Biochemist: Let's start with how the design sits. The target is a tetratricopeptide repeat-containing protein from Pedobacter, possibly one domain of it: MKTVLLLLFVWLKIGTPDLSACRRLLDGSFGSEKVTGQFYGQLKDVDEDDAPVMLGFRAMSEFMMSKHLVNPFSRISHFNRGRRLLEAAIEKDHTSAELLFFRLAIQSNAPSLLRYSSNIREDKLNLICYLKTGANQPHADKELHKRIKYYLLVNPYCTGEEKTLIKTL
The binder is a nanobody, 119 residues long, and this is its starting sequence: QVQLVESGGGLVQPGGSLRLSCAASGFTVRDYDMYWVRQAPGKGPEWLSHMSPGSGSTKYTDSVKGRFTISRDNAKNTLYLQMNSLKPDDTAVYYCVALDLFFSERLYWGQGTQVTVSS

Structure prediction before any mutation:
């Protein structure tokens, strides 16, 4: 019994959190350097052979490292890796609402003059479409729906008219 | 075109003070993570101080904490480094650095200004 469990852990990436745990780690990482370290540490071995959404969470862990570090050389290394990983994940799954949500969140924080921001309108509109139609799916991800809805209601690139619509979804 | 121009370096005795200035053009200093970085002869670059965008929160590496003060003047689009209690180990070229994570994904460097601390 113990030997079989050890072999399963060798075949599985030990310590890789499930989707709900990843979302909790991401949320906690915004305000906590310690949680950011845990998030990064649990996801650093996720690669392009893993599910695209997990690669997206790894990308977010790199962005959160860049947010909390001070050393500018480390910050730019983590940010560039996060960007490359997130775009690779989106390339593998262009329709993932969670991945488009990640990109919208990162790009919406760019300074207005020189920005990684080319996808804001596209990602915003796709996420609004997701809110309109996602609840009709038999296995709808109700947690993701709430997370996207709540974020779009405070996003600076959503118009007042769009926010009025989003409230009804 | 992004440009950073440092000034105010020079020769100073140990225990002395200098104030470095960094005039920025092509971007708004308030909107970017700004740093002072130094490079001593034969050594790699060392970050010294950081000012966050917007709020202007500051952080310092341990070797300069309490002696150096970063500040900015948004009206002049200029960053400053007040350096007090200078030591011979502070001898280096000092650079103003802007971190651009979102568009060019790089560090923008000024030309540098020499600071020499010697008896």
């Amino acid at each position: 019994m113990k030997t079989v469990l050890l072999l399963l852990f060798v075949w599985l990436k030990i310590g890789t959190p499930d989707l709900s745990a990843c979302r909790r780690l991401l949320d906690g990482s915004f305000g906590s350097e310690k949680v950011t370290g845990q998030f990064y540490g649990q996801l650093k071995d996720v690669d392009e052979d893993d599910a695209p959404v997990m690669l997206g969470f790894r990308a977010m862990s790199e962005f959160m490292m860049s947010k909390h570090l001070v050393n500018p050389f480390s910050r730019i290394s983590h940010f560039n890796r996060g960007r490359r990983l997130l775009e690779a994940a989106i390339e593998k799954d262009h329709t993932s609402a969670e991945l488009l949500f990640f990109r919208l969140a990162i790009q919406s924080n760019a300074p207005s003059l020189l920005r990684y921001s080319s996808n804001i309108r596209e990602d915003k509109l796709n996420l609004i479409c997701y809110l309109k139609t996602g609840a009709n799916q038999p296995h709808a991800d109700k947690e993701l729906h709430k997370r996207i809805k709540y974020y779009l209601l405070v996003n600076p690139y959503c118009t007042g008219e769009e926010k009025t619509l989003i409230k009804t979804l | 075109q992004v440009q950073l121009v440092e000034s105010g370096g020079g020769l100073v005795q140990p225990g002395g003070s200098l104030r470095l200035s960094c005039a920025a053009s092509g971007f708004t200093v308030r909107d970017y993570d700004m740093y002072w970085v130094r490079q001593a002869p034969g050594k790699g670059p060392e970050w010294l101080s950081h000012m966050s965008p917007g709020s202007g929160s500051t952080k310092y590496t341990d070797s300069v904490k309490g002696r150096f003060t970063i500040s900015r003047d948004n009206a002049k689009n200029t960053l400053y480094l007040q350096m007090n209690s200078l030591k011979p180990d502070d001898t280096a070229v000092y650079y103003c650095v802007a971190l651009d994570l979102f568009f060019s994904e790089r560090l923008y460097w000024g030309q540098g200004t020499q600071v020499t601390v010697s008896s």
Where does it touch the target?

Structural biologist: On two neighbouring patches. One is a helix with the loop leading into it, target residues V70 to R83. The other is the end of a second helix, I106 and Q107, and the loop after it, up to Y116. On the binder, Y35 in CDR1 packs on the target's P72 and hydrogen-bonds to R75 and to the backbone of V70, while D33 forms a salt bridge with R75. Framework residues P45, W47 and W109 and CDR2 residues H50 and K59 cover V70 to F73. CDR3 does the rest: L99, L101 and L107 pack on the first helix, E105 pairs with R83, and F102 and F103 reach the second loop. Bear in mind that these structures, and every gain or loss in binding we discuss, come from computation; nobody has measured them.

Biochemist: Then take Y35L+R106Y first. Y35 has the contacts you just described, and R106, in CDR3, only grazes the target's I76. Would you tell me whether this variant is predicted to bind more tightly or more loosely than the starting design?

Structural biologist: Far more loosely, by the prediction, so the starting design stays as the template. The model finds no settled way for this variant to dock, so there are no new contacts to read. Leucine can't hydrogen-bond through its side chain, so losing Y35's polar contacts probably hurts, but the pair doesn't separate the two swaps.

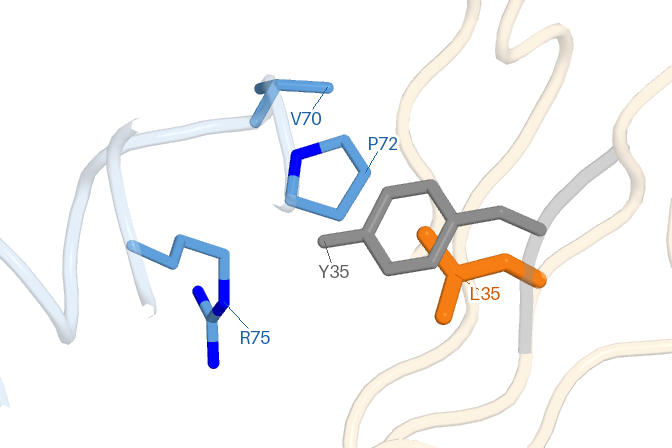
Close-up of Y35L with target residues V70, P72 and R75; the old side chain is gray, the new one orange and the target's residues blue. The close-ups each come from a single predicted structure, whose polar contacts are dashed; the discussion ignores those that don't recur across predictions.

Biochemist: Next is D33Y+R106I. D33 makes the salt bridge with the target's R75, and R106 is still the residue grazing I76. Could these swaps give the binder a tighter predicted hold?

Structural biologist: No, a much looser one is predicted, and the template is unchanged. Again the docking is too uncertain to list contacts. Tyrosine has no negative charge to offer R75, which may be the main loss, though R106I came along with it.

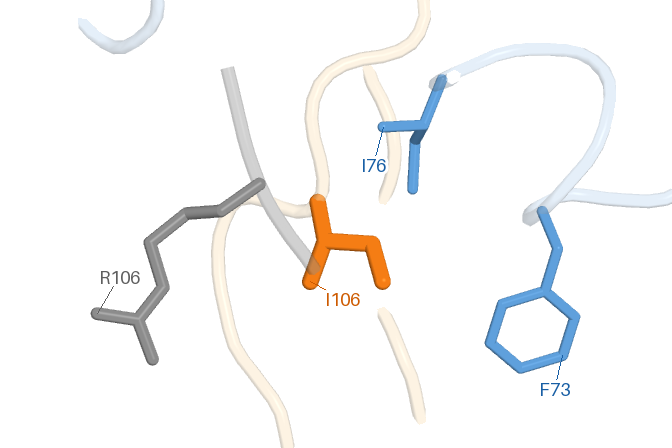
Close-up of R106I with target residues F73 and I76.

Biochemist: T28P is a single swap in CDR1, at a residue with no steady contact to the target. Hypothetically, would it make the predicted binding better or worse?

Structural biologist: Neither; it is predicted to bind about as well, and T28 stays in the template. P28 has no steady contact either. With nothing touching the target before or after, there is presumably little to gain or lose here.

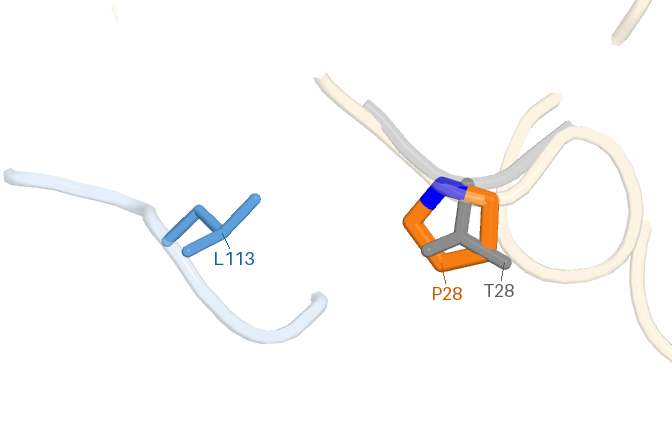
Close-up of T28P with target residue L113.

Biochemist: Now E105A, in CDR3. E105 packs on the target's R83 and forms a salt bridge with it, and its backbone hydrogen-bonds to N80. Is the variant predicted to bind more tightly or more loosely than the template?

Structural biologist: More tightly, says the prediction, so A105 goes into the template. The salt bridge is gone, and the small alanine sits lightly against I76, F79, N80 and R83. One plausible reading is that the glutamate's charge cost more to strip of water than its pairing with R83 paid back.

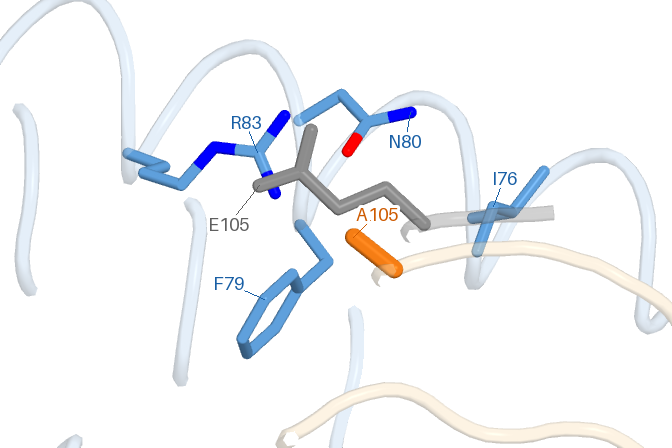
Close-up of E105A with target residues I76, F79, N80 and R83.

Biochemist: With A105 in place, consider F102Y. F102 is the CDR3 aromatic that packs on the target's F79, N109, A110 and P111. Could a tyrosine there tighten the predicted hold?

Structural biologist: No, the hold is expected to stay similar, so F102 remains. Y102 still packs on F79, A110 and P111, and its backbone pairs with that of Y116. The ring is kept and the added hydroxyl finds no partner on the target, which would fit a neutral result.

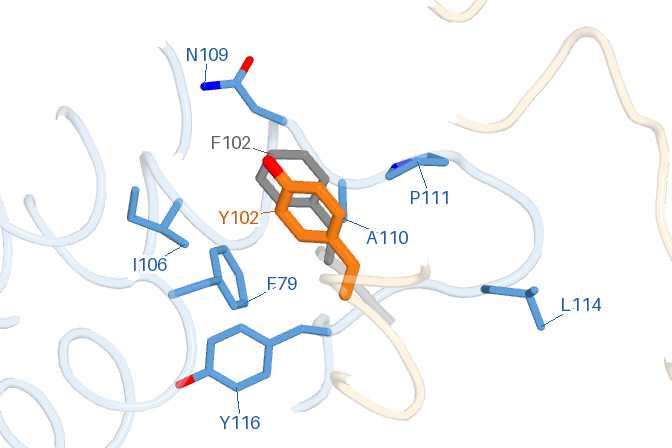
Close-up of F102Y with target residues F79, I106, N109, A110, P111, L114 and Y116.

Biochemist: Y35I+L101F returns to Y35, with its hydrogen bonds to R75 and the V70 backbone and its packing on P72. L101, in CDR3, packs on the target's I76 and F79. Hypothetically, better or worse predicted binding?

Structural biologist: Much worse, as predicted, and the template keeps both residues. No docking is modelled with confidence. Isoleucine, like leucine, is greasy but can't replace tyrosine's hydrogen bonds. Whether the larger ring at 101 also does harm can't be told from this pair.

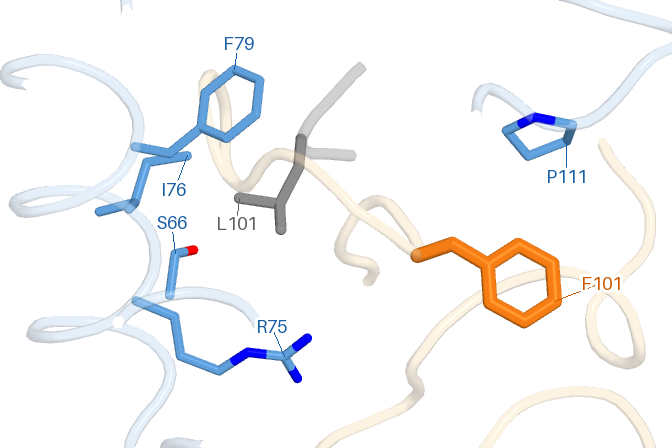
Close-up of L101F, the variant laid onto the earlier design's pose, with target residues S66, R75, I76, F79 and P111.

Biochemist: A105S puts a small polar group where the alanine lies lightly against I76, F79, N80 and R83. Is it predicted to bind more tightly or more loosely than the template?

Structural biologist: Neither; the prediction has it binding about as well, so A105 stays. S105 does gain hydrogen bonds to the target's N80 and R83. They may merely replace bonds to water, which would leave little net benefit.

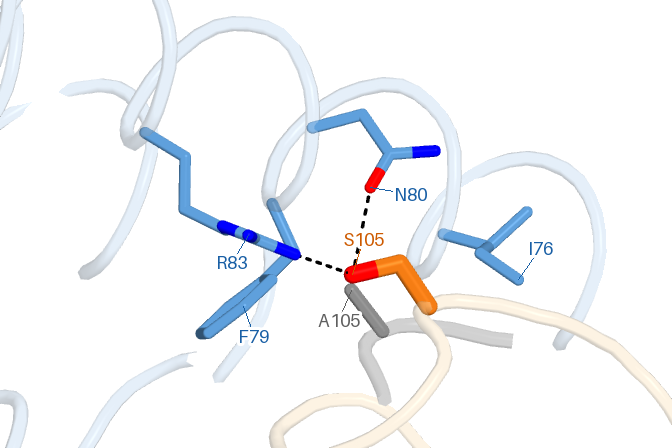
Close-up of A105S with target residues I76, F79, N80 and R83.

Biochemist: In Y35S+L99F, Y35 again has its contacts with V70, P72 and R75 at stake. L99, at the start of CDR3, packs on R75 and I76. Could the two swaps together give a tighter predicted hold?

Structural biologist: No, a far looser hold is predicted, and the template stands. Once more the model can't settle on a docked arrangement. Serine is polar but much too small to cover P72 as tyrosine does, a likely part of the loss; the share due to L99F is unknown.

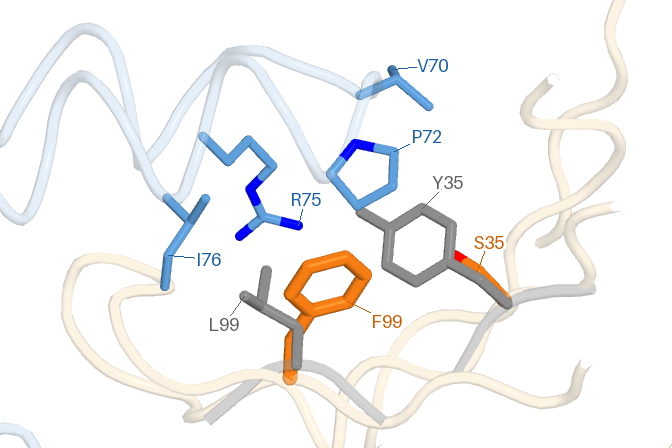
Close-up of L99F and Y35S, the variant laid onto the earlier design's pose, with target residues V70, P72, R75 and I76.

Biochemist: Y32F+F103P comes next. Y32, in CDR1, only brushes the target's L114, whereas F103, in CDR3, packs on L114 and R115. Hypothetically, would the pair make predicted binding better or worse?

Structural biologist: Better, according to the prediction, and both swaps enter the template. F32 now packs on P111, S112 and L113, and the backbone of P103 hydrogen-bonds to R83. Nearby, V2 and F27 come to rest on L113, and D100 hydrogen-bonds to that residue's backbone. L101 gives up I76, and F102 gives up N109 and P111. The broader greasy contact around L113 probably helps, but the two swaps can't be credited separately.

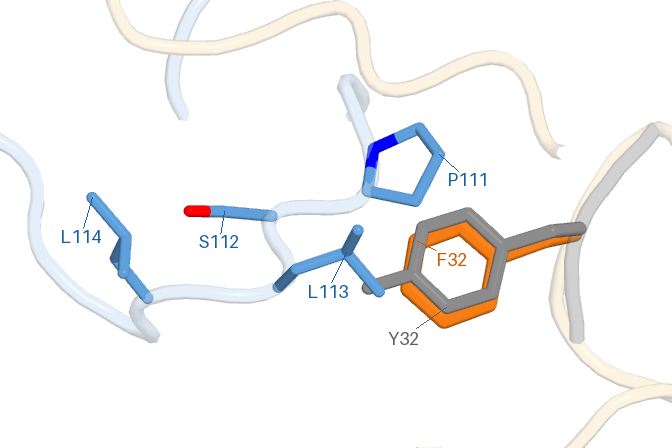
Close-up of Y32F with target residues P111, S112, L113 and L114.

Biochemist: So F32 and P103 are now in place. F32Y+F102Y would restore the tyrosine at 32, which means altering a ring that packs on P111, S112 and L113. F102 now packs on Q107, A110 and S112. Is this variant predicted to bind more tightly or more loosely?

Structural biologist: More tightly, on the prediction, so the template now has Y32 and Y102. Y32 keeps P111 and L113 and adds a hydrogen bond to the backbone of S112. Y102 packs on F79, R83, I106, Q107, A110 and Y116, while its backbone bonds to P111 and S112. Y108 also reaches L114. The wider contact at 102 may matter most, yet F102Y alone was neutral in the earlier template, so the benefit could depend on its surroundings or on Y32.

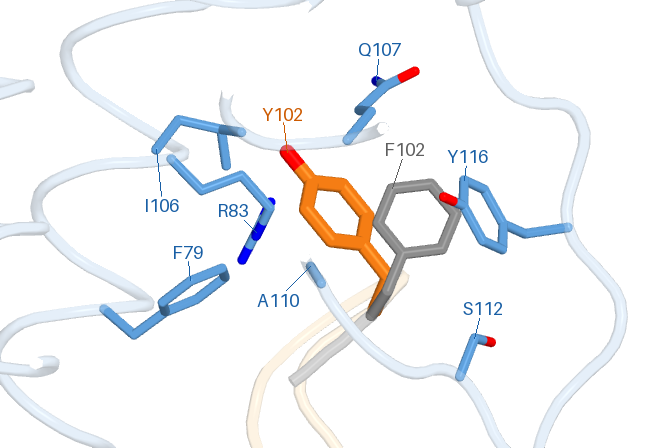
Close-up of F102Y with target residues F79, R83, I106, Q107, A110, S112 and Y116.

Biochemist: What about P103T+Y108W? P103 packs on the target's L114 and Y116, with its backbone bonded to R83, and Y108, late in CDR3, packs on L113 and L114. Could that pair tighten the predicted hold?

Structural biologist: No, the hold is predicted to be far looser, and P103 and Y108 remain. T103 keeps only L114, and W108 has no steady contact. L101 regains I76 and Y102 gains N109, but V2 and F27 leave L113, and Y32 leaves P111. Tryptophan's bulk may not fit where tyrosine did, though the pair leaves that open.

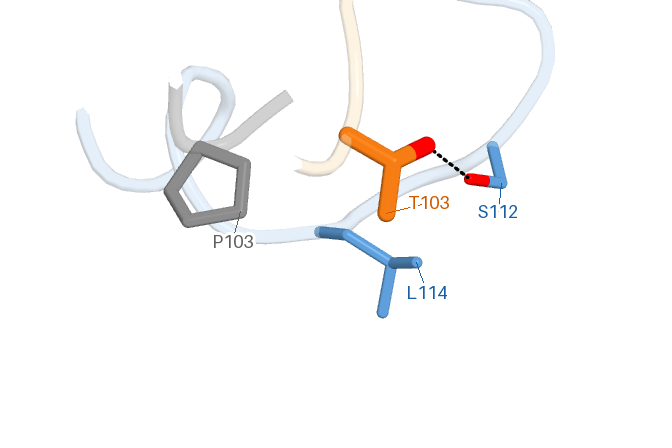
Close-up of P103T, the old binder laid onto the new pose, with target residues S112 and L114.

Biochemist: S104D is a lone swap in CDR3. S104 lies close to N80 and R83 without gripping either. Hypothetically, would an acid there give better or worse predicted binding?

Structural biologist: Worse, the prediction says, so S104 is kept. That happens even though D104 forms a salt bridge with the target's R83. Y108 loses L114, which may contribute. As with E105, the cost of stripping water from a charge may exceed what the pairing returns.

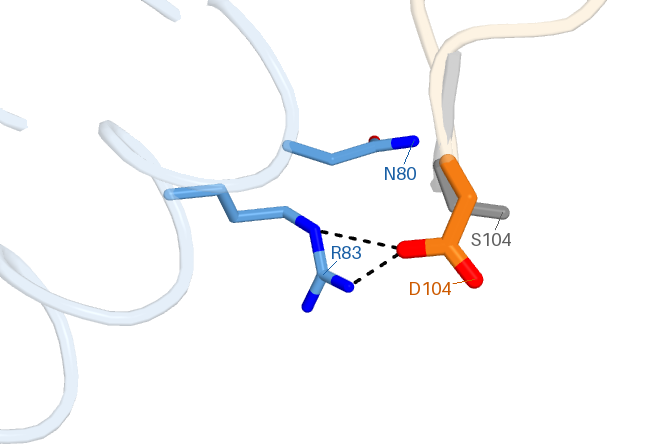
Close-up of S104D with target residues N80 and R83.

Biochemist: Y35D tests position 35 by itself. The tyrosine still packs on P72 and hydrogen-bonds to R75 and the backbone of V70. Is the aspartate predicted to bind more tightly or more loosely?

Structural biologist: Far more loosely, in the prediction, and Y35 stays. D35 hardly reaches V70 and P72, and makes no salt bridge with R75 despite the opposite charges. Y108 also loses L114. Aspartate is short and has no ring, so it probably can't fill the tyrosine's place.

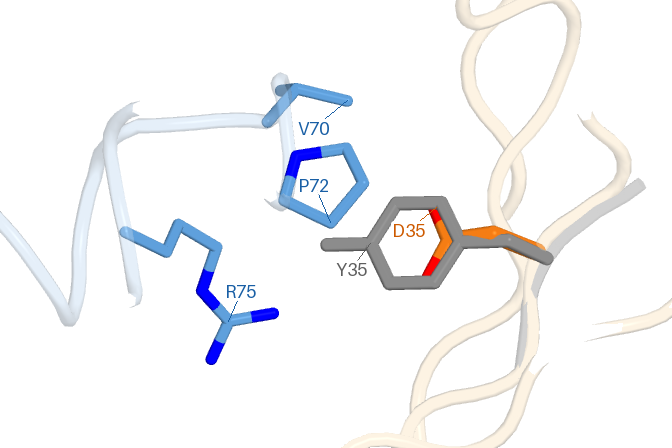
Close-up of Y35D with target residues V70, P72 and R75.

Biochemist: Now D100K+Y108G, both in CDR3. D100 packs on S112 and L113 and hydrogen-bonds to the backbone of L113; Y108 packs on L113 and L114. Could these swaps improve the predicted hold?

Structural biologist: No, they are expected to loosen it greatly, so the template doesn't change. Neither K100 nor G108 has a steady contact. V2 and F27 come off L113, and Y32 loses its bond to the S112 backbone. Glycine has no side chain to pack with, a likely factor, but the charge reversal at 100 came with it.

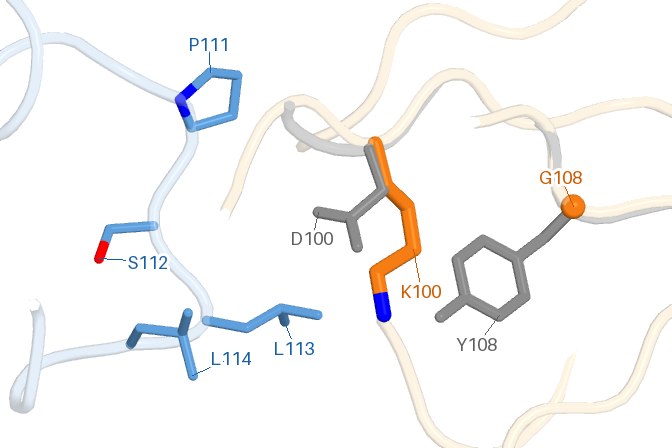
Close-up of D100K and Y108G with target residues P111, S112, L113 and L114.

Biochemist: K59R+D100F pairs a CDR2 swap with another at 100. K59 packs on V70, and D100 has the S112 and L113 contacts you just mentioned. Hypothetically, better or worse predicted binding?

Structural biologist: Worse, by the model's estimate, and both original residues stay. R59 still packs on V70. F100 packs on L114 instead, and the bond to the L113 backbone is lost. V2, F27 and Y32 lose the same contacts as in the previous variant, although Y102 gains a hydrogen bond to the I106 backbone. Since 59 looks much the same, suspicion falls on D100F: phenylalanine's side chain can't hydrogen-bond. That remains an inference from a pair.

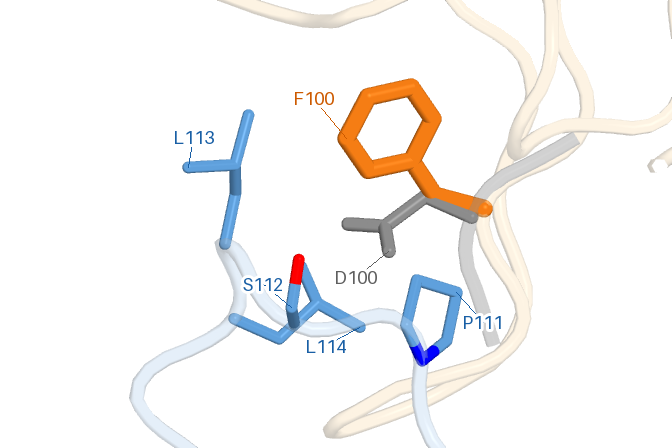
Close-up of D100F with target residues P111, S112, L113 and L114.

Biochemist: In L99T+Y108L, L99 packs on the target's R75 and I76, and Y108 on L113 and L114. Is the variant predicted to bind more tightly or more loosely than the template?

Structural biologist: Far more loosely, the prediction suggests, leaving the template as it is. T99 only skims P72 and R75, and L108 keeps L113 but not L114. L101 loses A110, and Y102 loses R83 and Y116. Threonine is smaller and more polar than leucine, so weaker packing at 99 is a fair guess, with 108 possibly sharing the blame.

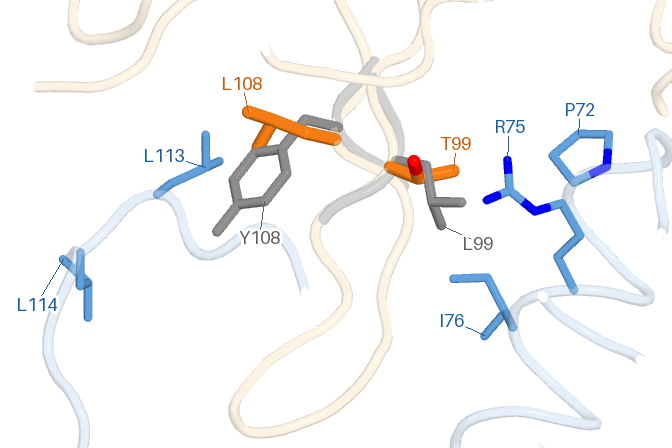
Close-up of Y108L and L99T with target residues P72, R75, I76, L113 and L114.

Biochemist: And Y102S+L107E? Y102 spans both patches, from F79 and R83 across to A110 and Y116, with backbone bonds to P111 and S112. L107 packs on P72, F73 and I76. Could this pair give a tighter predicted hold?

Structural biologist: No, a far looser one is predicted, and the template keeps Y102 and L107. No confident docking emerges. The pair removes a large ring and puts a charge among greasy neighbours; either could be costly, and nothing here separates them.

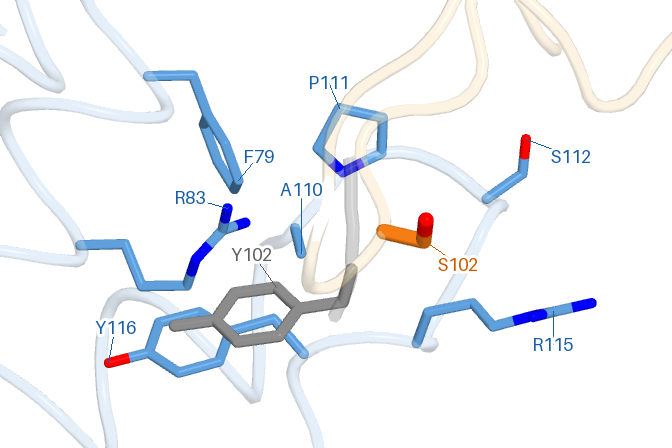
Close-up of Y102S with target residues F79, R83, A110, P111, S112, R115 and Y116.

Biochemist: Which design comes out best overall, then?

Structural biologist: The template formed by F32Y+F102Y. Against the starting design it carries F102Y, F103P and E105A, with position 32 back to tyrosine, and its predicted binding is far better than the start's. Its sequence is: QVQLVESGGGLVQPGGSLRLSCAASGFTVRDYDMYWVRQAPGKGPEWLSHMSPGSGSTKYTDSVKGRFTISRDNAKNTLYLQMNSLKPDDTAVYYCVALDLYPSARLYWGQGTQVTVSS

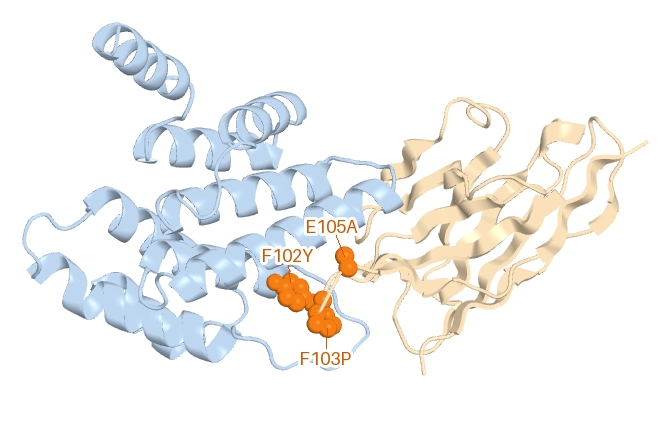
The whole final complex, with the target pale blue, the binder pale orange and the side chains that differ from the start shown as orange spheres.

Biochemist: So what does this target want from a binder?

Structural biologist: The predictions favor a tyrosine at 35 above all. Leucine, isoleucine, serine and aspartate all fare far worse there, and aspartate does so alone. It takes a ring over P72 together with hydrogen bonds to R75 and V70. An acid at 33 suits R75, though its only replacement came in a pair.

In CDR3, the model favors greasy side chains at 99, 101 and 107 against the first helix, and a broad aromatic at 102 between the two patches. Tyrosine is the best choice so far at 102, but its advantage appeared only alongside F32Y. Position 105 should be small: alanine beats glutamate, and serine merely equals alanine. Proline at 103 arrived in a favorable pair, and threonine there in a poor one.

Around L113, the predictions favor an aromatic at 32, tyrosine at 108 and aspartate at 100, the last two with some doubt because their replacements were always paired. The framework residues P45, W47 and W109 cover V70 to F73 but were never varied.

As for what to avoid, don't chase R83 with acids: at both 104 and 105 the salt bridge forms, yet the version without it is predicted to bind better. An extra contact in a model is not, by itself, a gain in binding.